# Exploring a nanobody interface with a MerR-type domain

The target is an HTH merR-type domain-containing protein from unclassified Candidatus Dependentiae.

Target sequence, possibly one domain of the protein: MAQWLIKEISDLTKVSVRMLHHYDKLGLLKPSVRASNNYRYYSEQDLAKLQQIIALKFFGFGLGQIKNILQKN

Starting nanobody, numbered sequentially like the target: QVQLVESGGGLVQAGGSLRLSCAASGRTDSFLAMGWFRQAPGKEREFVAVVIYFNGSTDYAHSVKGRFTISRDNAKNTVYLQMNSLKPEDTAVYYCAVSSVFSTGRDAAYWGQGTQVTVSS

All structures and binding changes here are computed predictions, and none is a laboratory measurement.

## Trial 1: S99R

S99R, in the nanobody's CDR3, is favored by the calculation. Serine touches only the target's A55, while arginine also reaches F58, although the nanobody's F37 loses its own contact with that ring. Arginine's long side chain can lie against an aromatic face, which may explain the gain. This variant becomes the template, the best design so far and the base for further mutations.

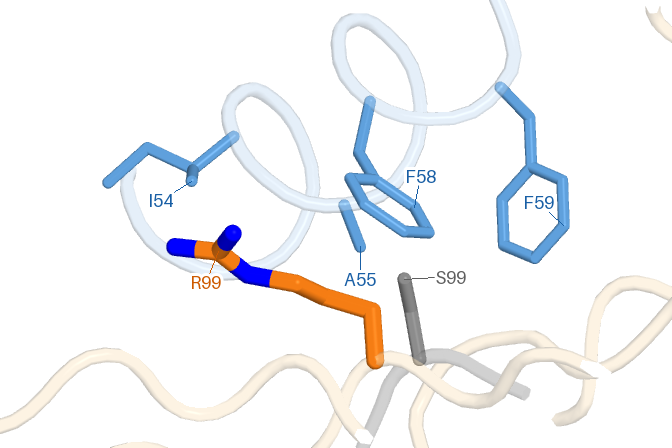
S99R, with the old side chain in gray, the new one in orange and the target's I54, A55, F58 and F59 in blue. Here and below, any dashes link polar atoms that lie close in one sampled model; some don't hold up in repeat predictions, and the text doesn't count them.

## Trial 2: A109E

A109E, also in CDR3, ranks lower than the template. Glutamate still meets the target's F58, as alanine does, and the nanobody's F37 regains that ring, but its A97 loses contact with the target's F59. A larger, negatively charged group is probably a poor fit beside this nonpolar surface. A109 stays.

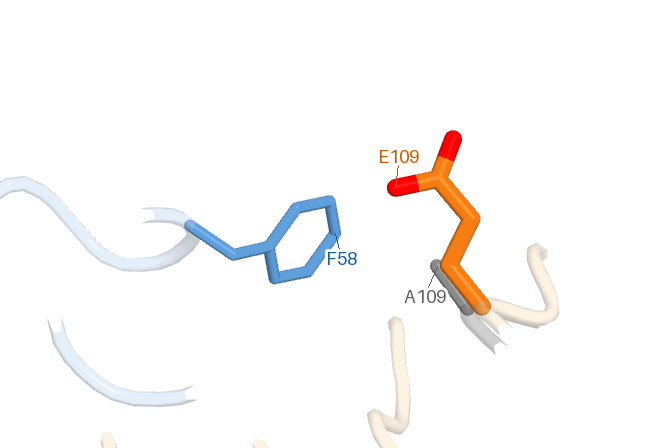
A109E next to the target's F58.

## Trial 3: R99L

The calculation disfavors R99L in CDR3. Arginine rests against the target's A55 and F58, but with leucine the nanobody cannot be placed reliably. Leucine might seem a natural partner for such greasy residues, so shape could be the problem: it branches closer to the backbone than arginine does. The template keeps R99.

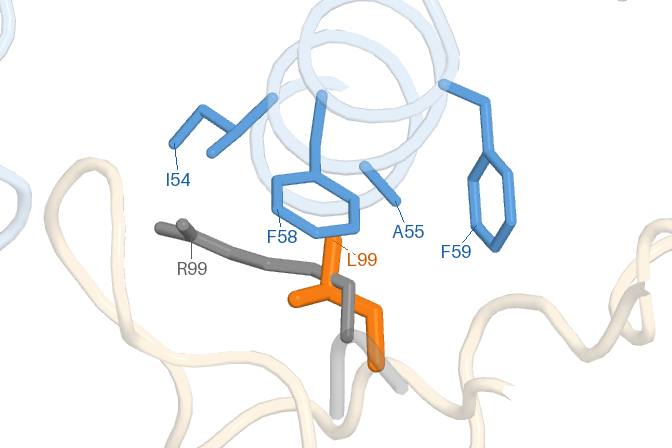
R99L with the target's I54, A55, F58 and F59.

## Trial 4: F54W

With F54W in CDR2, the design ranks far higher. Phenylalanine contacts the target's Q52, I69, L70 and N73. Tryptophan keeps Q52 and L70, gives up I69 and N73, and adds L56. Elsewhere, the nanobody's F37 returns to the target's F58.

The broad indole ring plausibly spans the two target leucines better than a phenyl ring can, covering nonpolar surface that would otherwise face water. W54 joins R99 in the template.

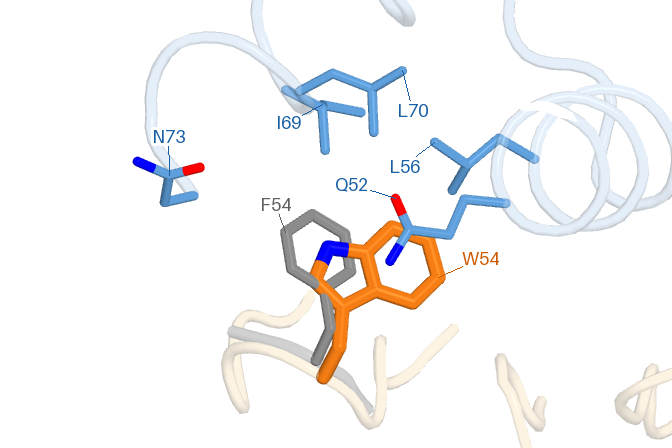
F54W among the target's Q52, L56, I69, L70 and N73.

## Trial 5: W54K

W54K is strongly disfavored. Where tryptophan covers the target's Q52, L56 and L70, lysine only grazes Q52. A thin, flexible chain with a charged tip seems unable to replace a flat ring against the leucines, and the mutation is dropped.

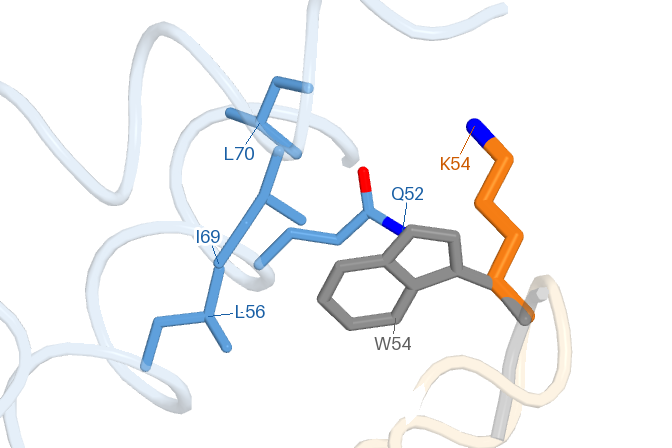
W54K with the target's Q52, L56, I69 and L70.

## Trial 6: I52L

I52L, in CDR2, leaves the ranking about where it was. Isoleucine touches the target's L56 and I69, and leucine retains only L56. Meanwhile, a backbone hydrogen bond appears between the nanobody's V101 and the target's Q51. The two isomers are similar in size and greasiness, and the small loss and gain may cancel. The template is unchanged.

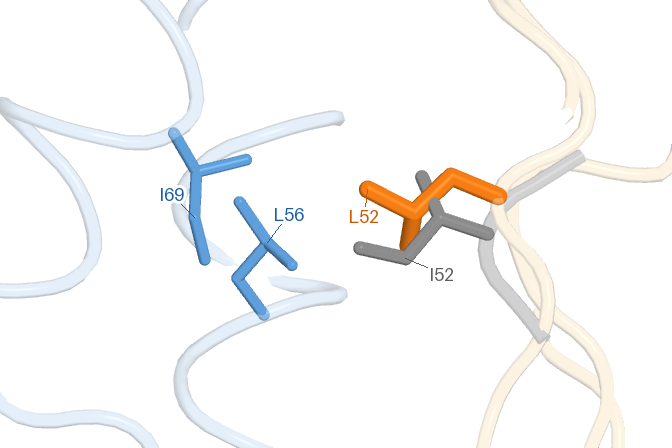
I52L beside the target's L56 and I69.

## Trial 7: G35E

G35E, in CDR1, ranks far below the template. Glycine makes only glancing contact with the target's F59, and the glutamate variant has no dependable binding arrangement. Glycine's lack of a side chain may be what leaves room for the target here, whereas glutamate would bring both bulk and charge toward an aromatic patch. G35 is retained.

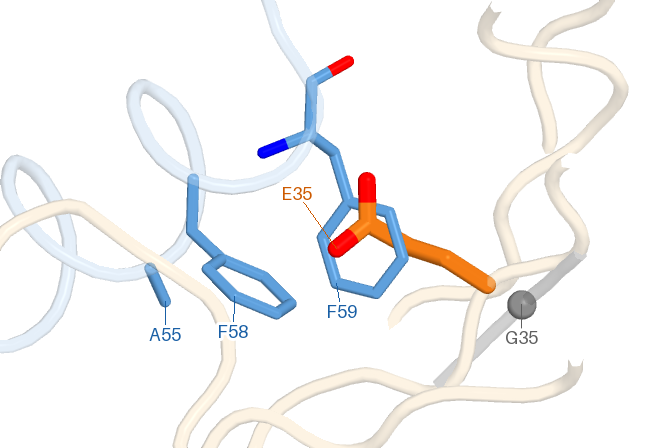
G35E laid onto the template's pose, with the target's A55, F58 and F59.

## Trial 8: W54L

A steep fall in rank follows W54L in CDR2. Leucine holds on to the target's Q52 but loses L56 and L70, and the nanobody's F37 comes away from the target's F58. Since leucine is itself hydrophobic, this suggests that the site also needs tryptophan's reach and breadth. W54 stays.

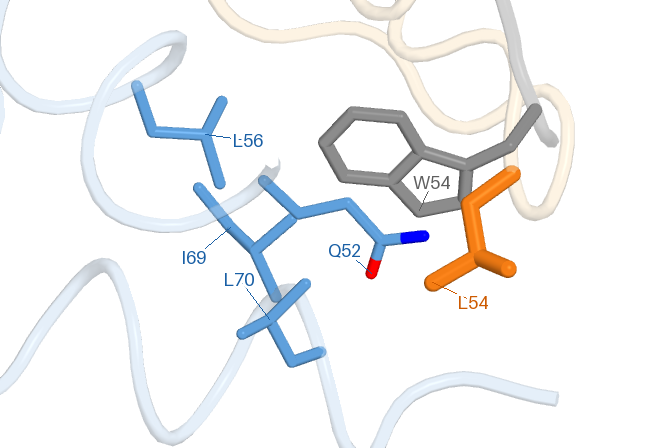
W54L with the target's Q52, L56, I69 and L70.

## Trial 9: A109V

The calculation strongly disfavors A109V in CDR3. Alanine sits against the target's F58, while valine leaves the nanobody's placement uncertain. Valine adds no charge, so together with the glutamate result this points to limited space. A branch right next to the backbone may be especially hard to accommodate. Alanine remains.

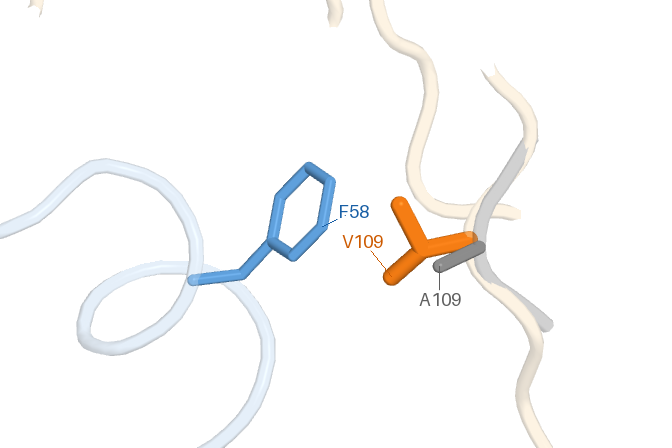
A109V laid onto the template's pose, beside the target's F58.

## Trial 10: R99A

R99A in CDR3 makes little difference to the ranking. Alanine keeps the target's A55 and loses F58, but the nanobody's A108 now touches F58, and its W54 gains a hydrogen bond to the target's N73.

These new contacts may compensate. Arginine therefore looks dispensable once W54 is present, despite its earlier advantage over serine. With no gain from the swap, R99 is carried forward.

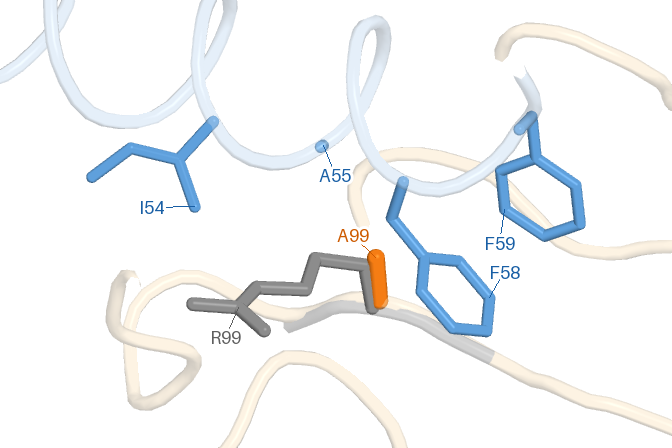
R99A with the target's I54, A55, F58 and F59.

## Trial 11: I52Y

I52Y, in CDR2, ranks higher than the template. Tyrosine contacts the target's L56 and I69, just as isoleucine does, so the list of partners alone does not explain the result. The new contacts lie elsewhere: the nanobody's F47 meets the target's F61, and its F102 meets the target's L12 and K14.

The larger ring may fill its site more fully and settle the nanobody a little differently. The template now carries Y52, W54 and R99.

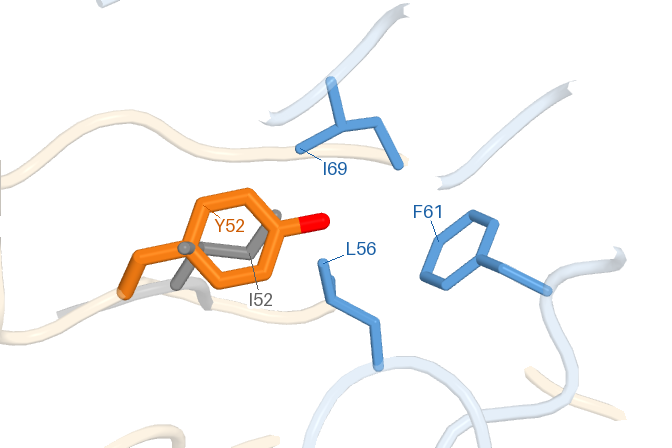
I52Y among the target's L56, F61 and I69.

## Trial 12: W54L

Tested with Y52 in place, W54L ranks far lower. Tryptophan bridges the target's Q52, L56 and L70, whereas the leucine variant yields no trustworthy complex. The nearby tyrosine apparently cannot make up for the missing indole, so the template keeps W54.

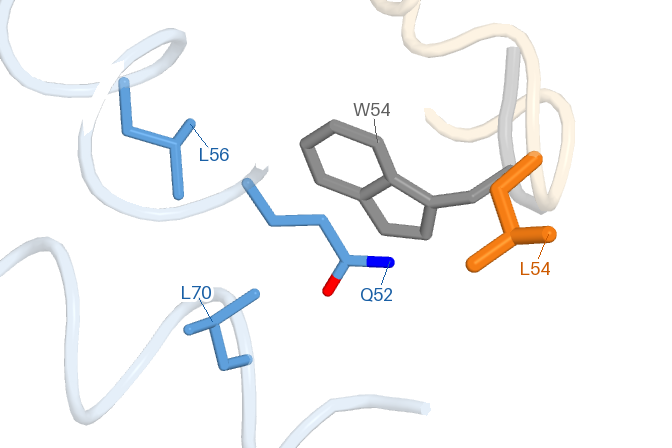
W54L laid onto the template's pose, with the target's Q52, L56 and L70.

## Trial 13: W54S

W54S is heavily disfavored by the calculation. The contacts with the target's Q52, L56 and L70 disappear, serine finds no lasting partner, and the nanobody adopts a different pose. This suggests that tryptophan helps set the orientation of the whole binder, a job too large for a small polar side chain. Serine is not kept.

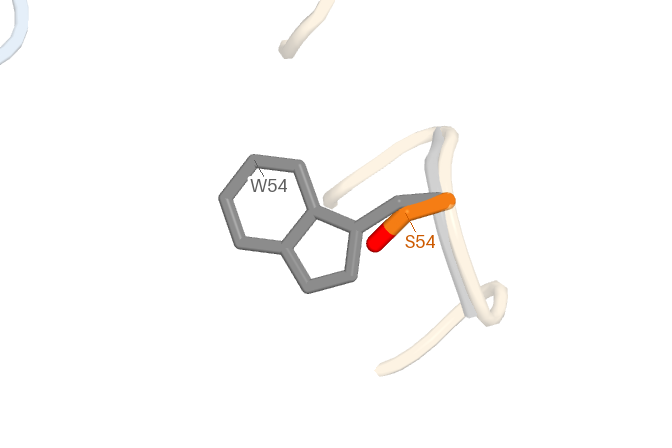
W54S with the old binder laid onto the new pose, where no target residue is close enough to draw.

## Trial 14: F102S

The ranking is essentially unchanged by F102S in CDR3. Phenylalanine lies against the target's L12, T13 and K14 and makes a backbone hydrogen bond with Q51. Serine has no consistent contact, though the nanobody's neighboring V101 now rests on the target's Q51.

A residue can look well connected and still contribute little to predicted binding. This result also makes the F102 contacts a doubtful explanation for the gain from I52Y. The template retains F102.

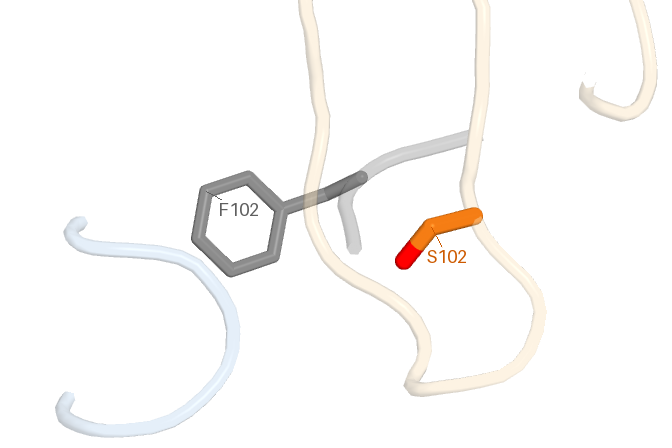
F102S with the old binder laid onto the new pose, where no target residue is near enough to show.

## Trial 15: W54F

Restoring the original CDR2 residue with W54F drops the design far down the ranking. Instead of tryptophan's fit against the target's Q52, L56 and L70, there is no reliable docking at all. Phenylalanine did support a pose before Y52 arrived, so its effect seems to depend on its neighbors. In either setting, a single aromatic ring falls well short of the indole, and W54 remains.

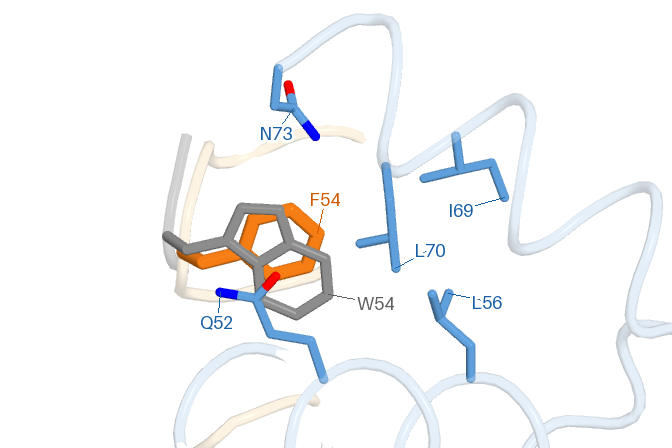
W54F with the target's Q52, L56, I69, L70 and N73.

## Trial 16: V101M

V101M, in CDR3, is neither favored nor disfavored. Valine just brushes the target's Q51, and the longer methionine makes fuller contact. Covering a polar glutamine probably offers less benefit than covering a leucine or phenylalanine. V101 stays in the template.

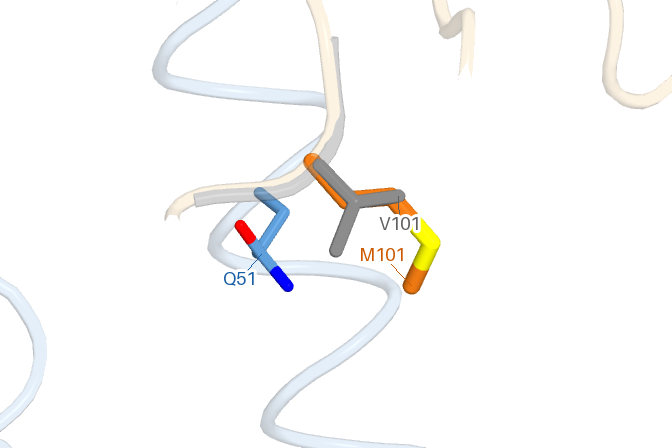
V101M beside the target's Q51.

## Trial 17: T104E

T104E in CDR3 ranks level with the template. Neither threonine nor glutamate keeps a persistent contact with the target. The new charge can presumably stay in water, unlike the glutamates tried near the target's F58 and F59. The mutation is not carried forward.

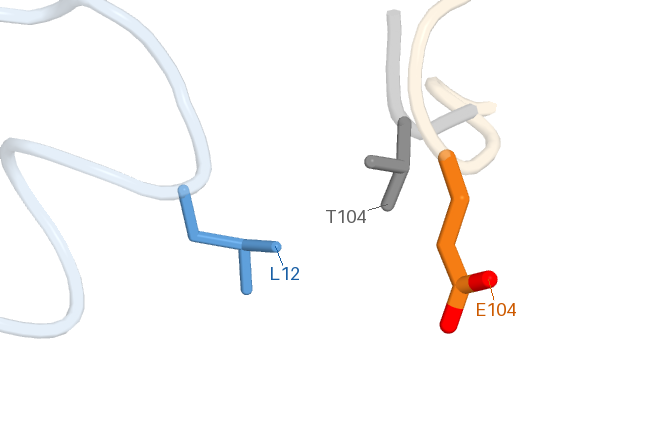
T104E with the target's L12.

## Trial 18: Y52S

Y52S, in CDR2, ranks much lower. Serine trades tyrosine's contacts with the target's L56 and I69 for a hydrogen bond to the target's Q52, and the pose shifts. The nanobody's L32 gains a backbone hydrogen bond with that glutamine, and its N55 bonds to the backbone of the target's I69 and K72. However, the nanobody's W54 loses the target's L56, and its F102 loses the target's L12 and T13.

The new hydrogen bonds apparently cannot repay the lost nonpolar packing, perhaps because these polar groups can bond just as well to water. Y52 stays.

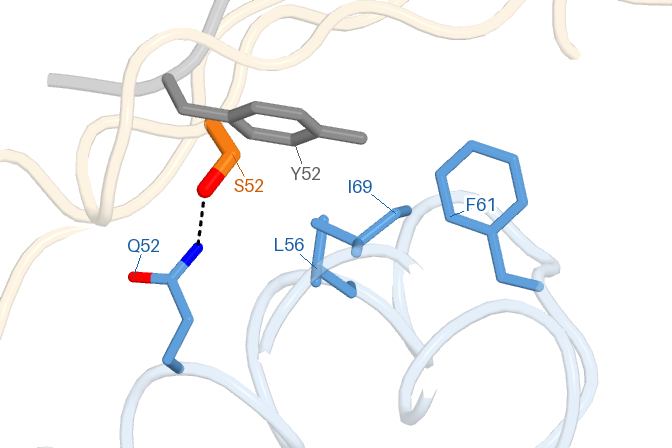
Y52S among the target's Q52, L56, F61 and I69.

## The final design

The best design overall is I52Y + F54W + S99R, from trial 11. It ranks far higher than the starting nanobody, and its interface is predicted with confidence.

Final sequence: QVQLVESGGGLVQAGGSLRLSCAASGRTDSFLAMGWFRQAPGKEREFVAVVYYWNGSTDYAHSVKGRFTISRDNAKNTVYLQMNSLKPEDTAVYYCAVRSVFSTGRDAAYWGQGTQVTVSS

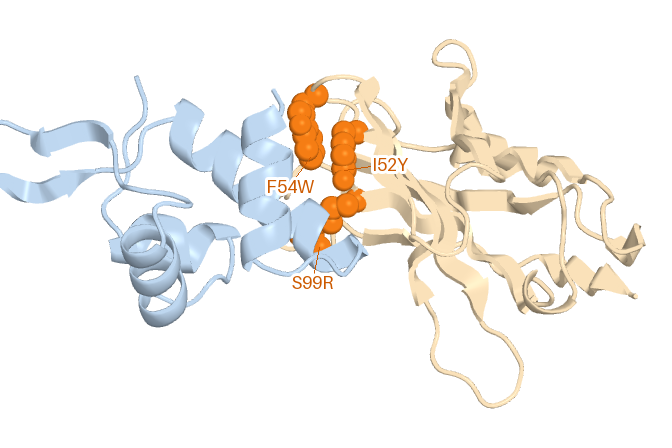
The final complex, with the target in pale blue, the nanobody in pale orange and the side chains that differ from the start as orange spheres.

## What this target wants

The predictions favor broad nonpolar coverage of the target's L56, I69 and L70 by CDR2. Nanobody position 54 is the clearest case, with tryptophan far ahead of phenylalanine, leucine, lysine and serine. Position 52 prefers tyrosine, gets by with isoleucine or leucine, and fares poorly with serine.

The target's F58, F59 and F61 form a second patch, where a close fit seems to matter. The nanobody's A97, A109 and W111 meet F58, while its A33, F37, F47 and V50 meet F59, with F47 and V50 also reaching F61. Most of these were never varied, but the predictions favor keeping G35 and A109 small. At position 99, arginine is favored over serine and leucine, and alanine does about as well alongside W54.

Nanobody positions 101, 102 and 104 tolerate the substitutions tried, with no predicted gain. The changes to avoid are shrinking W54, adding bulk or negative charge at 35 or 109, and giving up CDR2's hydrophobic packing in exchange for hydrogen bonds.